A nanobody against a RelE/ParE family toxin

The surface we are looking at was built from a helical stretch, the loops beyond it and a short piece of strand, with hydrophobic side chains lying among arginines and histidines. It belonged to a type II toxin-antitoxin system toxin of the RelE/ParE family, from Planctomycetota, and the binder covering it was a nanobody. Every structure and binding effect here was computed, and none was observed in an experiment.

The target sequence, possibly a single domain: MSLPVVLGPRAQADLRDAFTWYEQQQAGLGRRCLADIGVTFRHIGLFPQGYQQVEGDVRAAPTHRFPYRVYYRLLANEVYVLGVLPDRTDPRHHQRRLARD

The starting nanobody: QVQLVESGGGSVQAGGSLRLSCAASGNVSSLIVMGWFRQGPGKEREGVASISLRKGTTYYTDSVKGRFTISQDNAKNTIYLQMNSLKPEDTAMYFCAGIRASYDFALVNPSDAYWGRGTQVTVSS

Computed backbone of the complex, before any changes:
Amino acid sequence: MSLPVVLGPRAQADLRDAFTWYEQQQAGLGRRCLADIGVTFRHIGLFPQGYQQVEGDVRAAPTHRFPYRVYYRLLANEVYVLGVLPDRTDPRHHQRRLARD
Amino acid sequence: QVQLVESGGGSVQAGGSLRLSCAASGNVSSLIVMGWFRQGPGKEREGVASISLRKGTTYYTDSVKGRFTISQDNAKNTIYLQMNSLKPEDTAMYFCAGIRASYDFALVNPSDAYWGRGTQVTVSS
């Protein structure tokens, strides 16, 4: 029914960074942030072409409650997540970093 | 738990319109995204439209853009799919789906989606 969502090594590090930052702001907030990112991953898996391409074949999906964007490629049999970065960061900077992965 | 109930399906001629409704009940505050999926004869279920309940942002598959509109009524915990300019290709069982927040670290766990029983839409030429 849905495509599997596979996290690249940068995306895995981004999740740890997002968790750590919000947990330092308030206990429990990191968990809520990761839950919101998880909803976004599941939405992408169920609706992989629902988000606009932002650079080449890379698509960006905003999270629903927290200010993050999920950057991914839609491959033949999976969604490959390149990174999960804050909205306030320059998208051109994010695109250059995602291209290195 | 969340229960989703679709209504508004039926038969129409090509070019006609239908409006689907999906009412959510139970622990509805946990829902983050709701949407419509469809399954035609001999086909896999595909996404049609979805809405971020907090942001109001909408998403559509290409084949329905400009013809279908998803909307929400938060007071009634209901989403709608207005389907205009219907084509025989739109014939399918239409399912409502909901995605809730999960507080487990298993971020890709598919068990967080809720599905309705579906409502049939049939478009004759």
């Amino acid at each position: 029914m849905s495509l599997p969502v596979v996290l690249g090594p940068r995306a895995q590090a981004d999740l740890r960074d997002a968790f750590t930052w919000y947990e330092q702001q308030q206990a429990g907030l990191g968990r809520r942030c990761l839950a919101d990112i998880g909803v976004t991953f599941r939405h992408i898996g169920l609706f992989p072409q629902g988000y606009q391409q932002v650079e080449g074949d890379v698509r960006a999906a905003p999270t629903h409650r927290f200010p993050y964007r999920v950057y991914y490629r839609l491959l033949a049999n999976e969604v490959y997540v390149l990174g999960v970065l804050p909205d306030r960061t320059d998208p051109r900077h994010h695109q250059r970093r995602l291209a290195r992965d | 738990q969340v229960q989703l109930v679709e209504s508004g399906g039926g038969s129409v001629q090509a070019g006609g319109s239908l409006r689907l409704s999906c009412a959510a009940s139970g622990n509805v505050s946990s829902l983050i995204v709701m949407g419509w999926f469809r399954q035609g004869p001999g086909k896999e279920r595909e996404g049609v439209a979805s809405i971020s309940l907090r942001k109001g942002t909408t998403y559509y598959t290409d084949s329905v853009k400009g013809r279908f509109t998803i909307s929400q009524d938060n007071a009634k915990n209901t989403i709608y799919l207005q389907m205009n300019s219907l084509k025989p290709e739109d014939t399918a069982m239409y399912f409502c789906a909901g995605i809730r927040a999960s507080y487990d670290f298993a971020l890709v766990n598919p068990s967080d989606a809720y599905w309705g029983r579906g409502t049939q839409v049939t478009v004759s030429s």

Numbering runs sequentially along each chain, with no antibody scheme. Mutations were always in the nanobody, and the residues they touched were the target's. Each trial was built on the current lead, the best design up to then, and compared with it.

Trial 1. We began in CDR3 with I99→V, at a residue that sat against the target's V39, R42, H43 and L46. Predicted binding was much weaker, and no reliable complex emerged. Valine is just one carbon shorter, so this spot probably demanded a close fit.

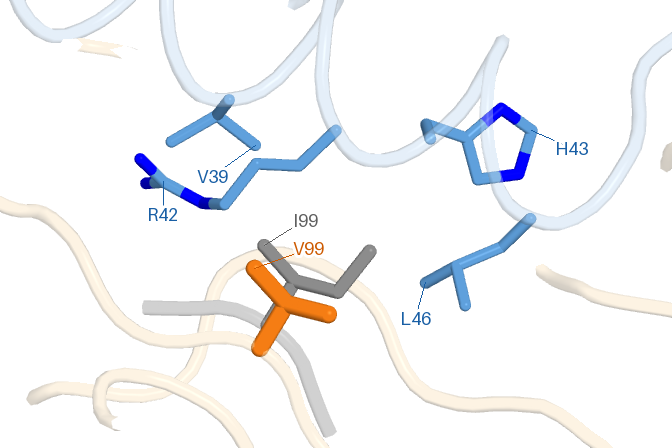
I99→V beside V39, R42, H43 and L46, with the old side chain gray, the new one orange and the target's residues blue. Each close-up shows one of several predicted models, with close polar atoms joined by dashes; the text follows the consensus of the predictions, so the two can differ.

Trial 2. S52→N replaced a CDR2 serine that hydrogen-bonded to H64. Predicted affinity fell, and the model could not place the binder with confidence. Asparagine can form hydrogen bonds too, but its larger amide may not have fitted.

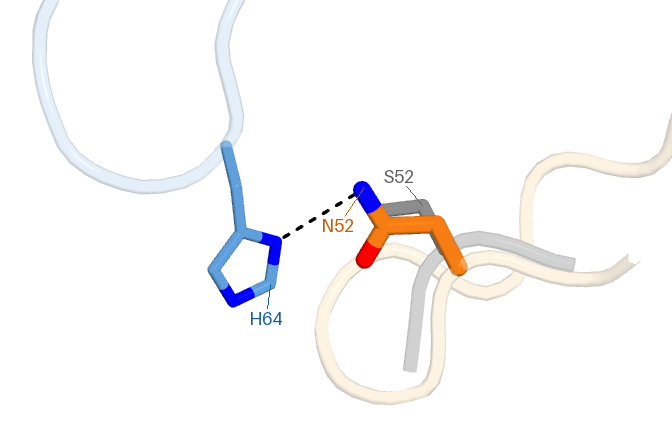
S52→N next to the target's H64.

Trial 3. Nearby, R54→I exchanged a CDR2 arginine that lay close to the target's R65. Predicted binding was stronger, and this became the current lead. The isoleucine rested against H64 and R65, so it likely traded repulsion between two positive charges for useful packing.

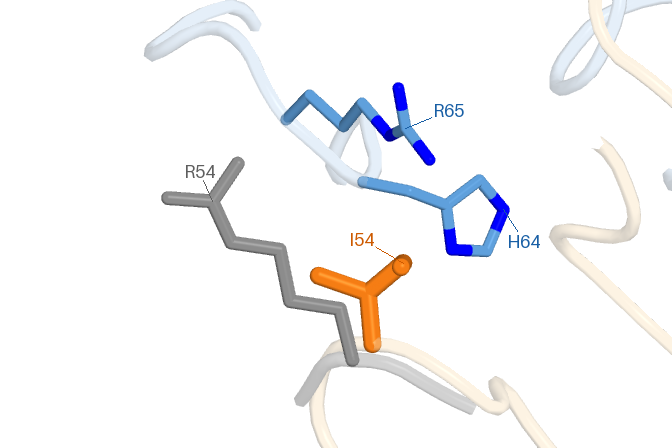
R54→I with the target's H64 and R65.

Trial 4. S50→N changed another CDR2 serine, which hydrogen-bonded to H43 and touched F47. Predicted affinity fell sharply. With no trustworthy pose to inspect, the cause remained unclear.

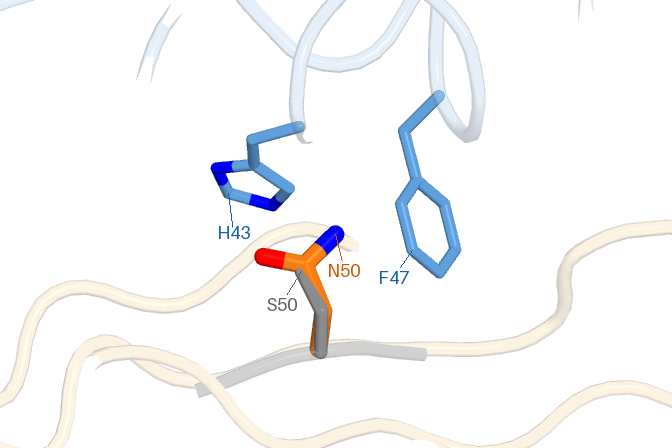
S50→N near the target's H43 and F47.

Trial 5. S50→N came again, now with F105→A in CDR3, where the current lead's phenylalanine only grazed G38. Predicted affinity rose, and both mutations were kept. N50 preserved the serine's bond and packing, A105 made no lasting contact, and the nanobody's framework T61 regained its starting contact with F47. Removing the ring evidently made the asparagine acceptable, perhaps by letting the binder settle differently, though F105→A was never tried alone.

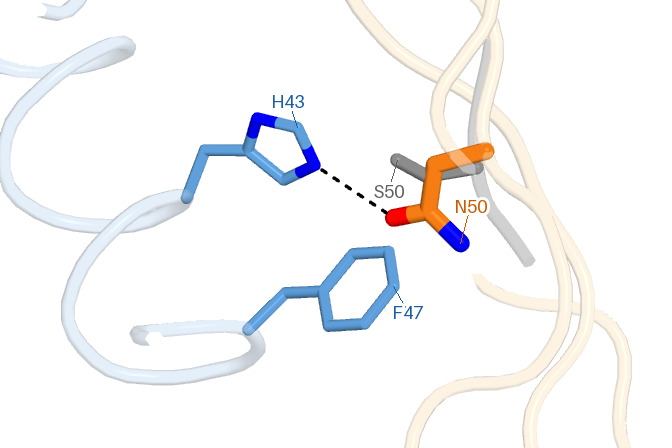
S50→N with the target's H43 and F47.

Trial 6. I32→L and V33→L in CDR1 came with N50→Q. I32 had touched V39, H64 and R65, V33 had touched H43 and H64, and N50 had bonded to H43. The trio gave far weaker predicted binding and no dependable pose. Reshaping three side chains around the histidines may have crowded them, but no single mutation could be blamed.

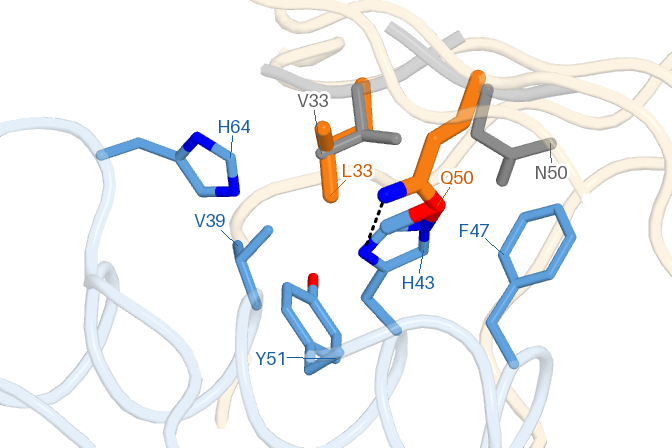
N50→Q and V33→L among the target's V39, H43, F47, Y51 and H64.

Trial 7. L107→P replaced a CDR3 leucine that leaned on L34. Predicted binding grew stronger, making this the current lead. The proline met F41 instead, while the nanobody's Y59 lost touch with F47. Proline restricts the backbone and sits well against aromatic rings, and either property could have helped.

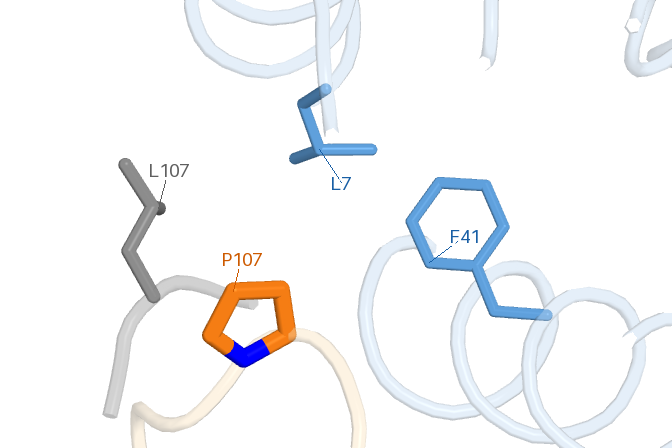
L107→P near the target's L7 and F41, with the old binder laid onto the new pose.

Trial 8. I99→V returned, with Y103→F and P110→M, all in CDR3. I99 had its same four partners, Y103 lay along R31, R32 and A35, and P110 brushed S2. Predicted affinity dropped steeply, with no credible complex. The valine had done as much alone, so we learned little about its companions.

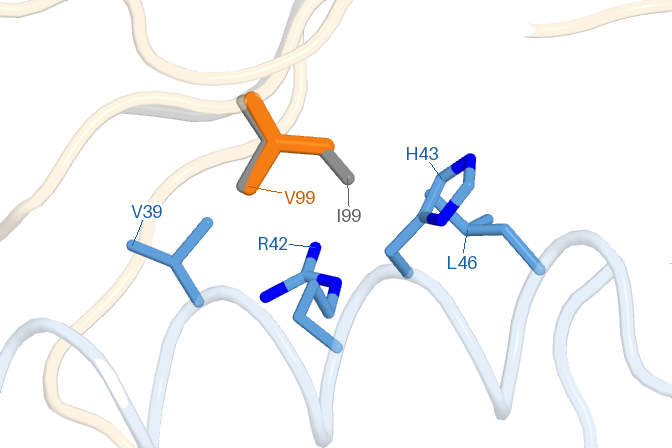
I99→V with the target's V39, R42, H43 and L46.

Trial 9. K55→R in CDR2 was paired with V108→N in CDR3. The lysine had bonded to the backbone of T63 and lain against H64, and the valine had touched F41. Predicted binding was essentially unchanged, and the current lead stayed. R55 added a bond to H64's backbone and the nanobody's Y59 recovered F47, but N108 only skimmed V5 and R42. Gains and losses may have cancelled.

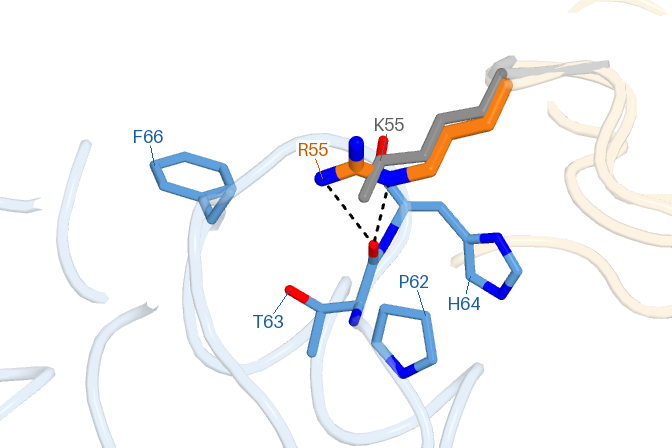
K55→R beside the target's P62, T63, H64 and F66.

Trial 10. S102→G removed a CDR3 side chain that scarcely reached A35 and R42. Predicted affinity fell a long way, and the pose became uncertain. Such faint contacts did not explain it, although glycine may have loosened the loop.

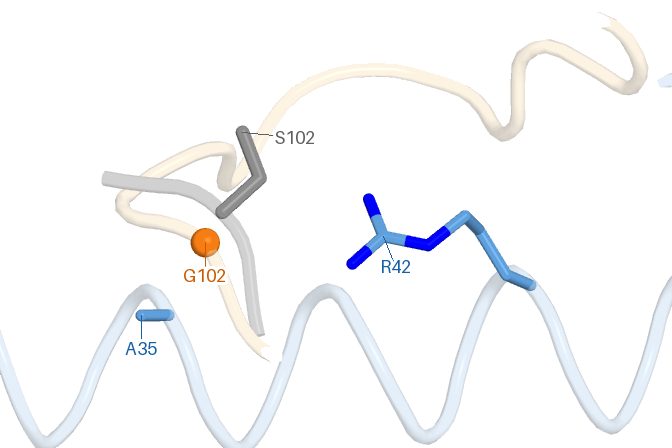
S102→G near the target's A35 and R42.

Trial 11. Y59→H changed a CDR2 tyrosine that rested on H43 and Y51. The result was much weaker predicted binding. The histidine kept only Y51, and the nanobody's T61, Y103 and P107 each lost a contact, although its R45 picked up the target's M1. The larger ring probably helped seat the whole binder.

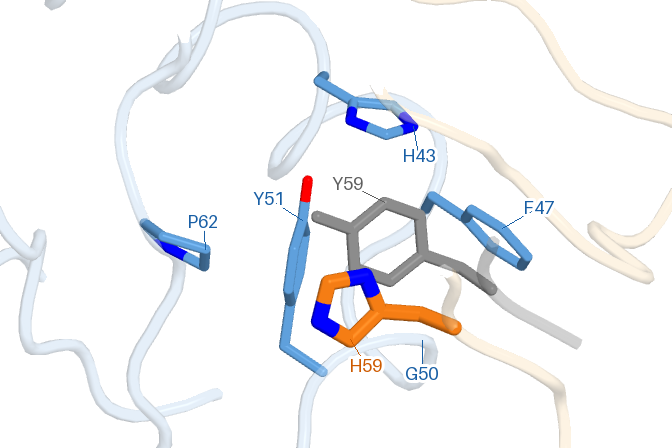
Y59→H among the target's H43, F47, G50, Y51 and P62.

Trial 12. S52→T revisited the serine bonded to H64. Predicted affinity fell heavily, leaving no convincing pose. Threonine keeps the hydroxyl and adds only a methyl group, so this result, like the asparagine's, suggested very little spare room.

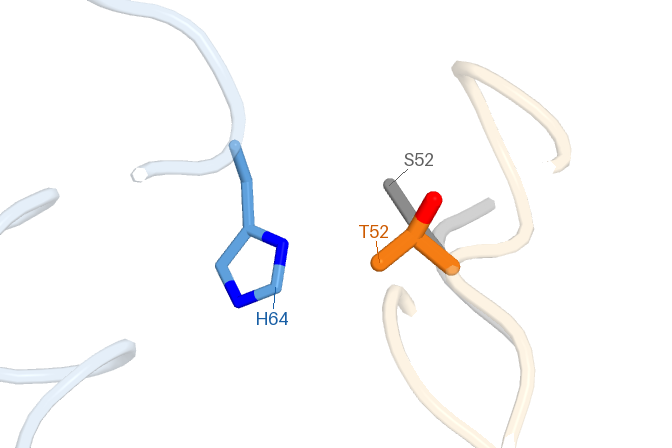
S52→T beside the target's H64.

Trial 13. I32→D and N50→D were combined with A101→P in CDR3. I32 had touched V39 and H64, N50 had engaged H43 and F47, and A101 had grazed A35 and V39. Predicted binding was far weaker, and the binder could not be placed reliably. Burying two charges could have been costly, or proline could have distorted the loop.

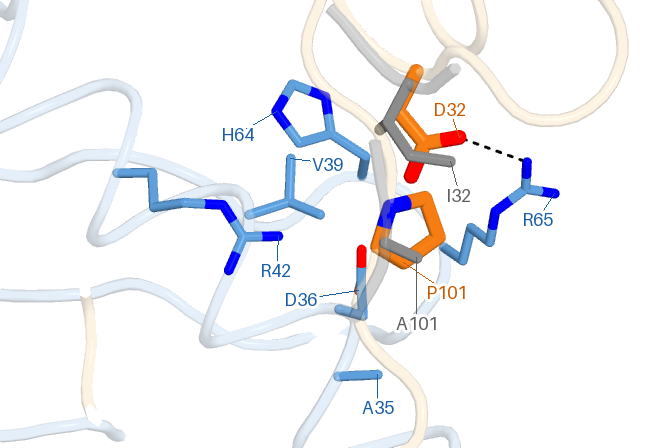
I32→D and A101→P near the target's A35, D36, V39, R42, H64 and R65.

Trial 14. I32→Y came with K55→R and, in CDR3, N109→S. I32 had touched V39 and H64, K55 had held T63's backbone and H64, and N109 had brushed R42. Predicted affinity rose, and all three entered the current lead. Y32 spread across D36, V39, H64 and R65 and hydrogen-bonded to R65, while R55 and S109 repeated their predecessors' contacts. That made the tyrosine a plausible contributor, but it was never isolated.

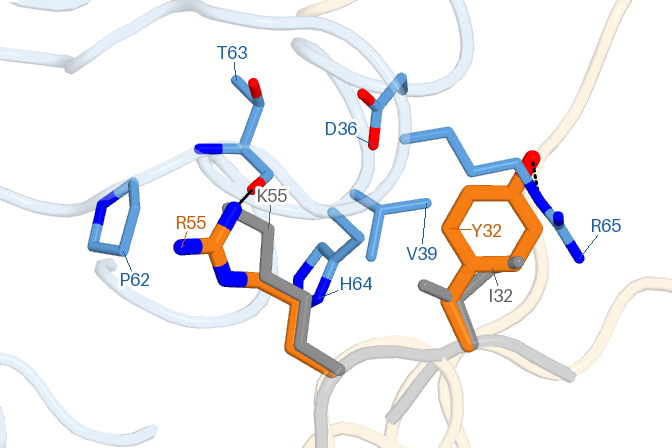
I32→Y and K55→R with the target's D36, V39, P62, T63, H64 and R65.

Trial 15. N50→S restored the original serine, alongside S102→G. N50 had engaged H43 and F47, and S102 had just reached A35. Predicted binding became much weaker. S50 kept the H43 bond but lost the packing, and G102 made only glancing contacts. The nanobody's Y103 also lost its backbone bond to R31, and its V108 left L7. Since the glycine had already been costly alone, the serine's share was uncertain.

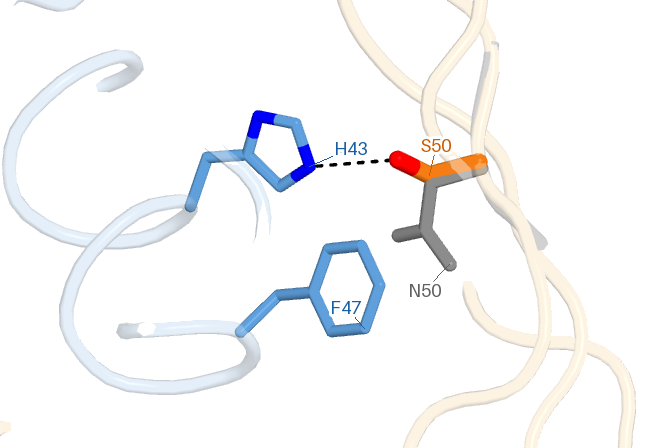
N50→S next to the target's H43 and F47.

Trial 16. I99→M offered a different side chain to V39, R42, H43 and L46. Down went predicted affinity, by a wide margin, with no reliable pose. Both shorter valine and longer, unbranched methionine had now fared poorly, suggesting that isoleucine's shape mattered beyond its hydrophobicity.

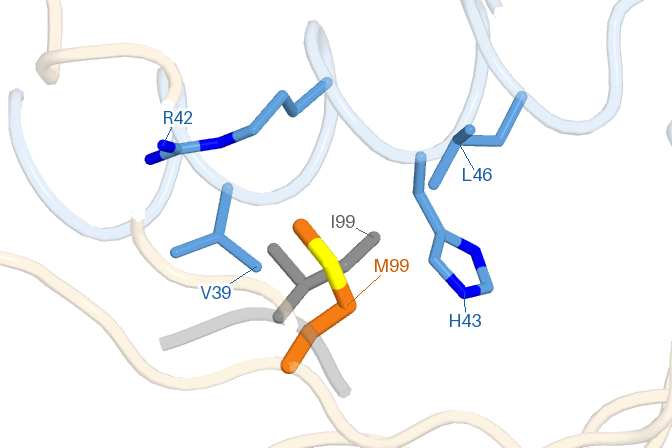
I99→M among the target's V39, R42, H43 and L46.

Trial 17. Y103→D replaced the tyrosine that lay along R31, R32 and A35 and made a backbone hydrogen bond to R31. Predicted binding was weaker. The bond survived, but the packing disappeared, and the nanobody's V108 lost F41. Despite their positive charge, these arginines seemed better served by a ring than by an acid.

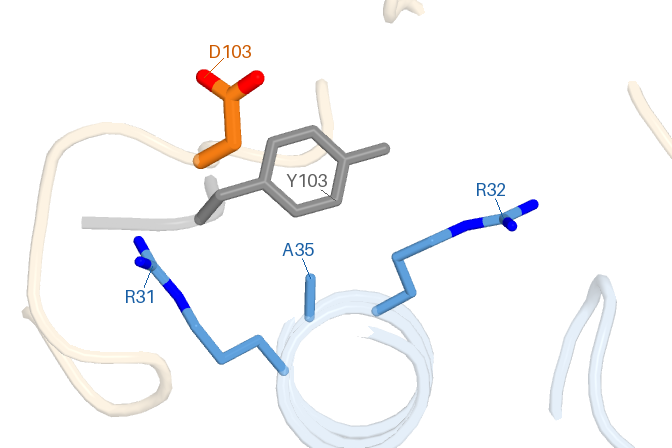
Y103→D beside the target's R31, R32 and A35.

Trial 18. S102→G and Y103→D were made together, changing the serine that grazed A35 and the tyrosine on R31, R32 and A35. Predicted affinity fell. Neither new residue held a steady contact, so this part of CDR3 probably came away from the helix. The contacts did not explain why the penalty was smaller than in the earlier glycine trials.

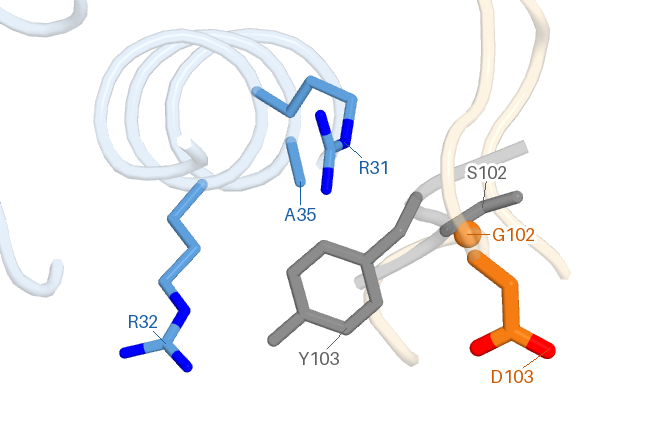
Y103→D and S102→G near the target's R31, R32 and A35.

Trial 19. I54→D changed the residue resting on H64 and R65, and Y103→W enlarged the ring on R31, R32 and A35. Predicted binding was far weaker, without a dependable complex. Aspartate may have sacrificed packing, or tryptophan may have been too bulky, and the pair could not be separated.

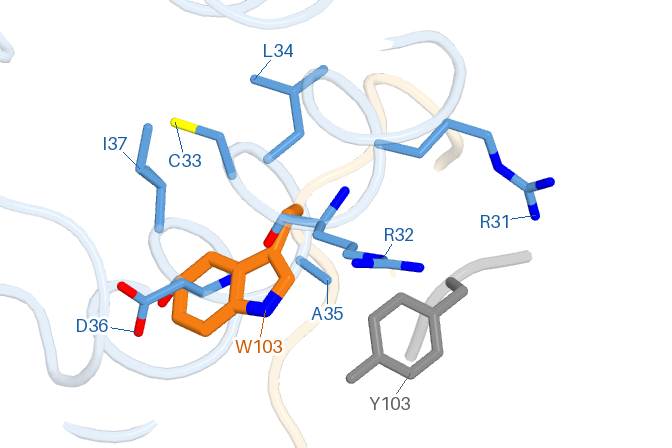
Y103→W along the target's helix from R31 to I37, with the variant laid onto the earlier design's pose.

The best design overall was therefore the one from trial 14, carrying I32→Y, S50→N, R54→I, K55→R, F105→A, L107→P and N109→S. Its interface was modelled with confidence, and its predicted binding was much stronger than at the start.

The final nanobody: QVQLVESGGGSVQAGGSLRLSCAASGNVSSLYVMGWFRQGPGKEREGVANISLIRGTTYYTDSVKGRFTISQDNAKNTIYLQMNSLKPEDTAMYFCAGIRASYDAAPVSPSDAYWGRGTQVTVSS

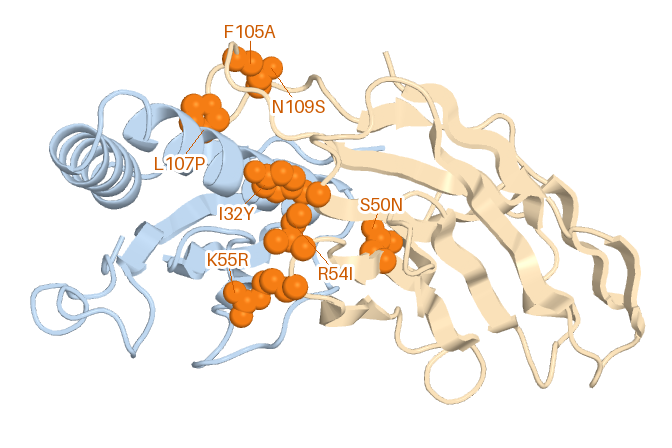
The whole final complex, with the target pale blue, the binder pale orange and the side chains that differ from the start as orange spheres.

So what did this target want? At the centre, the predictions favored isoleucine at binder position 99, against the target's V39, R42, H43 and L46. They favored tyrosine at 59, over H43, F47 and Y51, and asparagine at 50, bonded to H43, though only alongside alanine at 105. Around the target's H64 and R65, they favored a small serine at 52 and hydrophobic isoleucine at 54. The best design also had tyrosine at 32, and either lysine or arginine at 55 reached T63's backbone. Further along CDR3, tyrosine at 103 covered the target's R31, R32 and A35, while proline at 107 and valine at 108 met F41.

The predictions argued against resizing the binder's I99 or S52, shrinking Y59, putting glycine at 102, or placing a positive charge at 54 beside the target's R65. Although the surface was rich in arginine, no design that added an aspartate improved predicted binding. What the predictions favored was close packing against those arginines and histidines, supported by a few well-placed hydrogen bonds.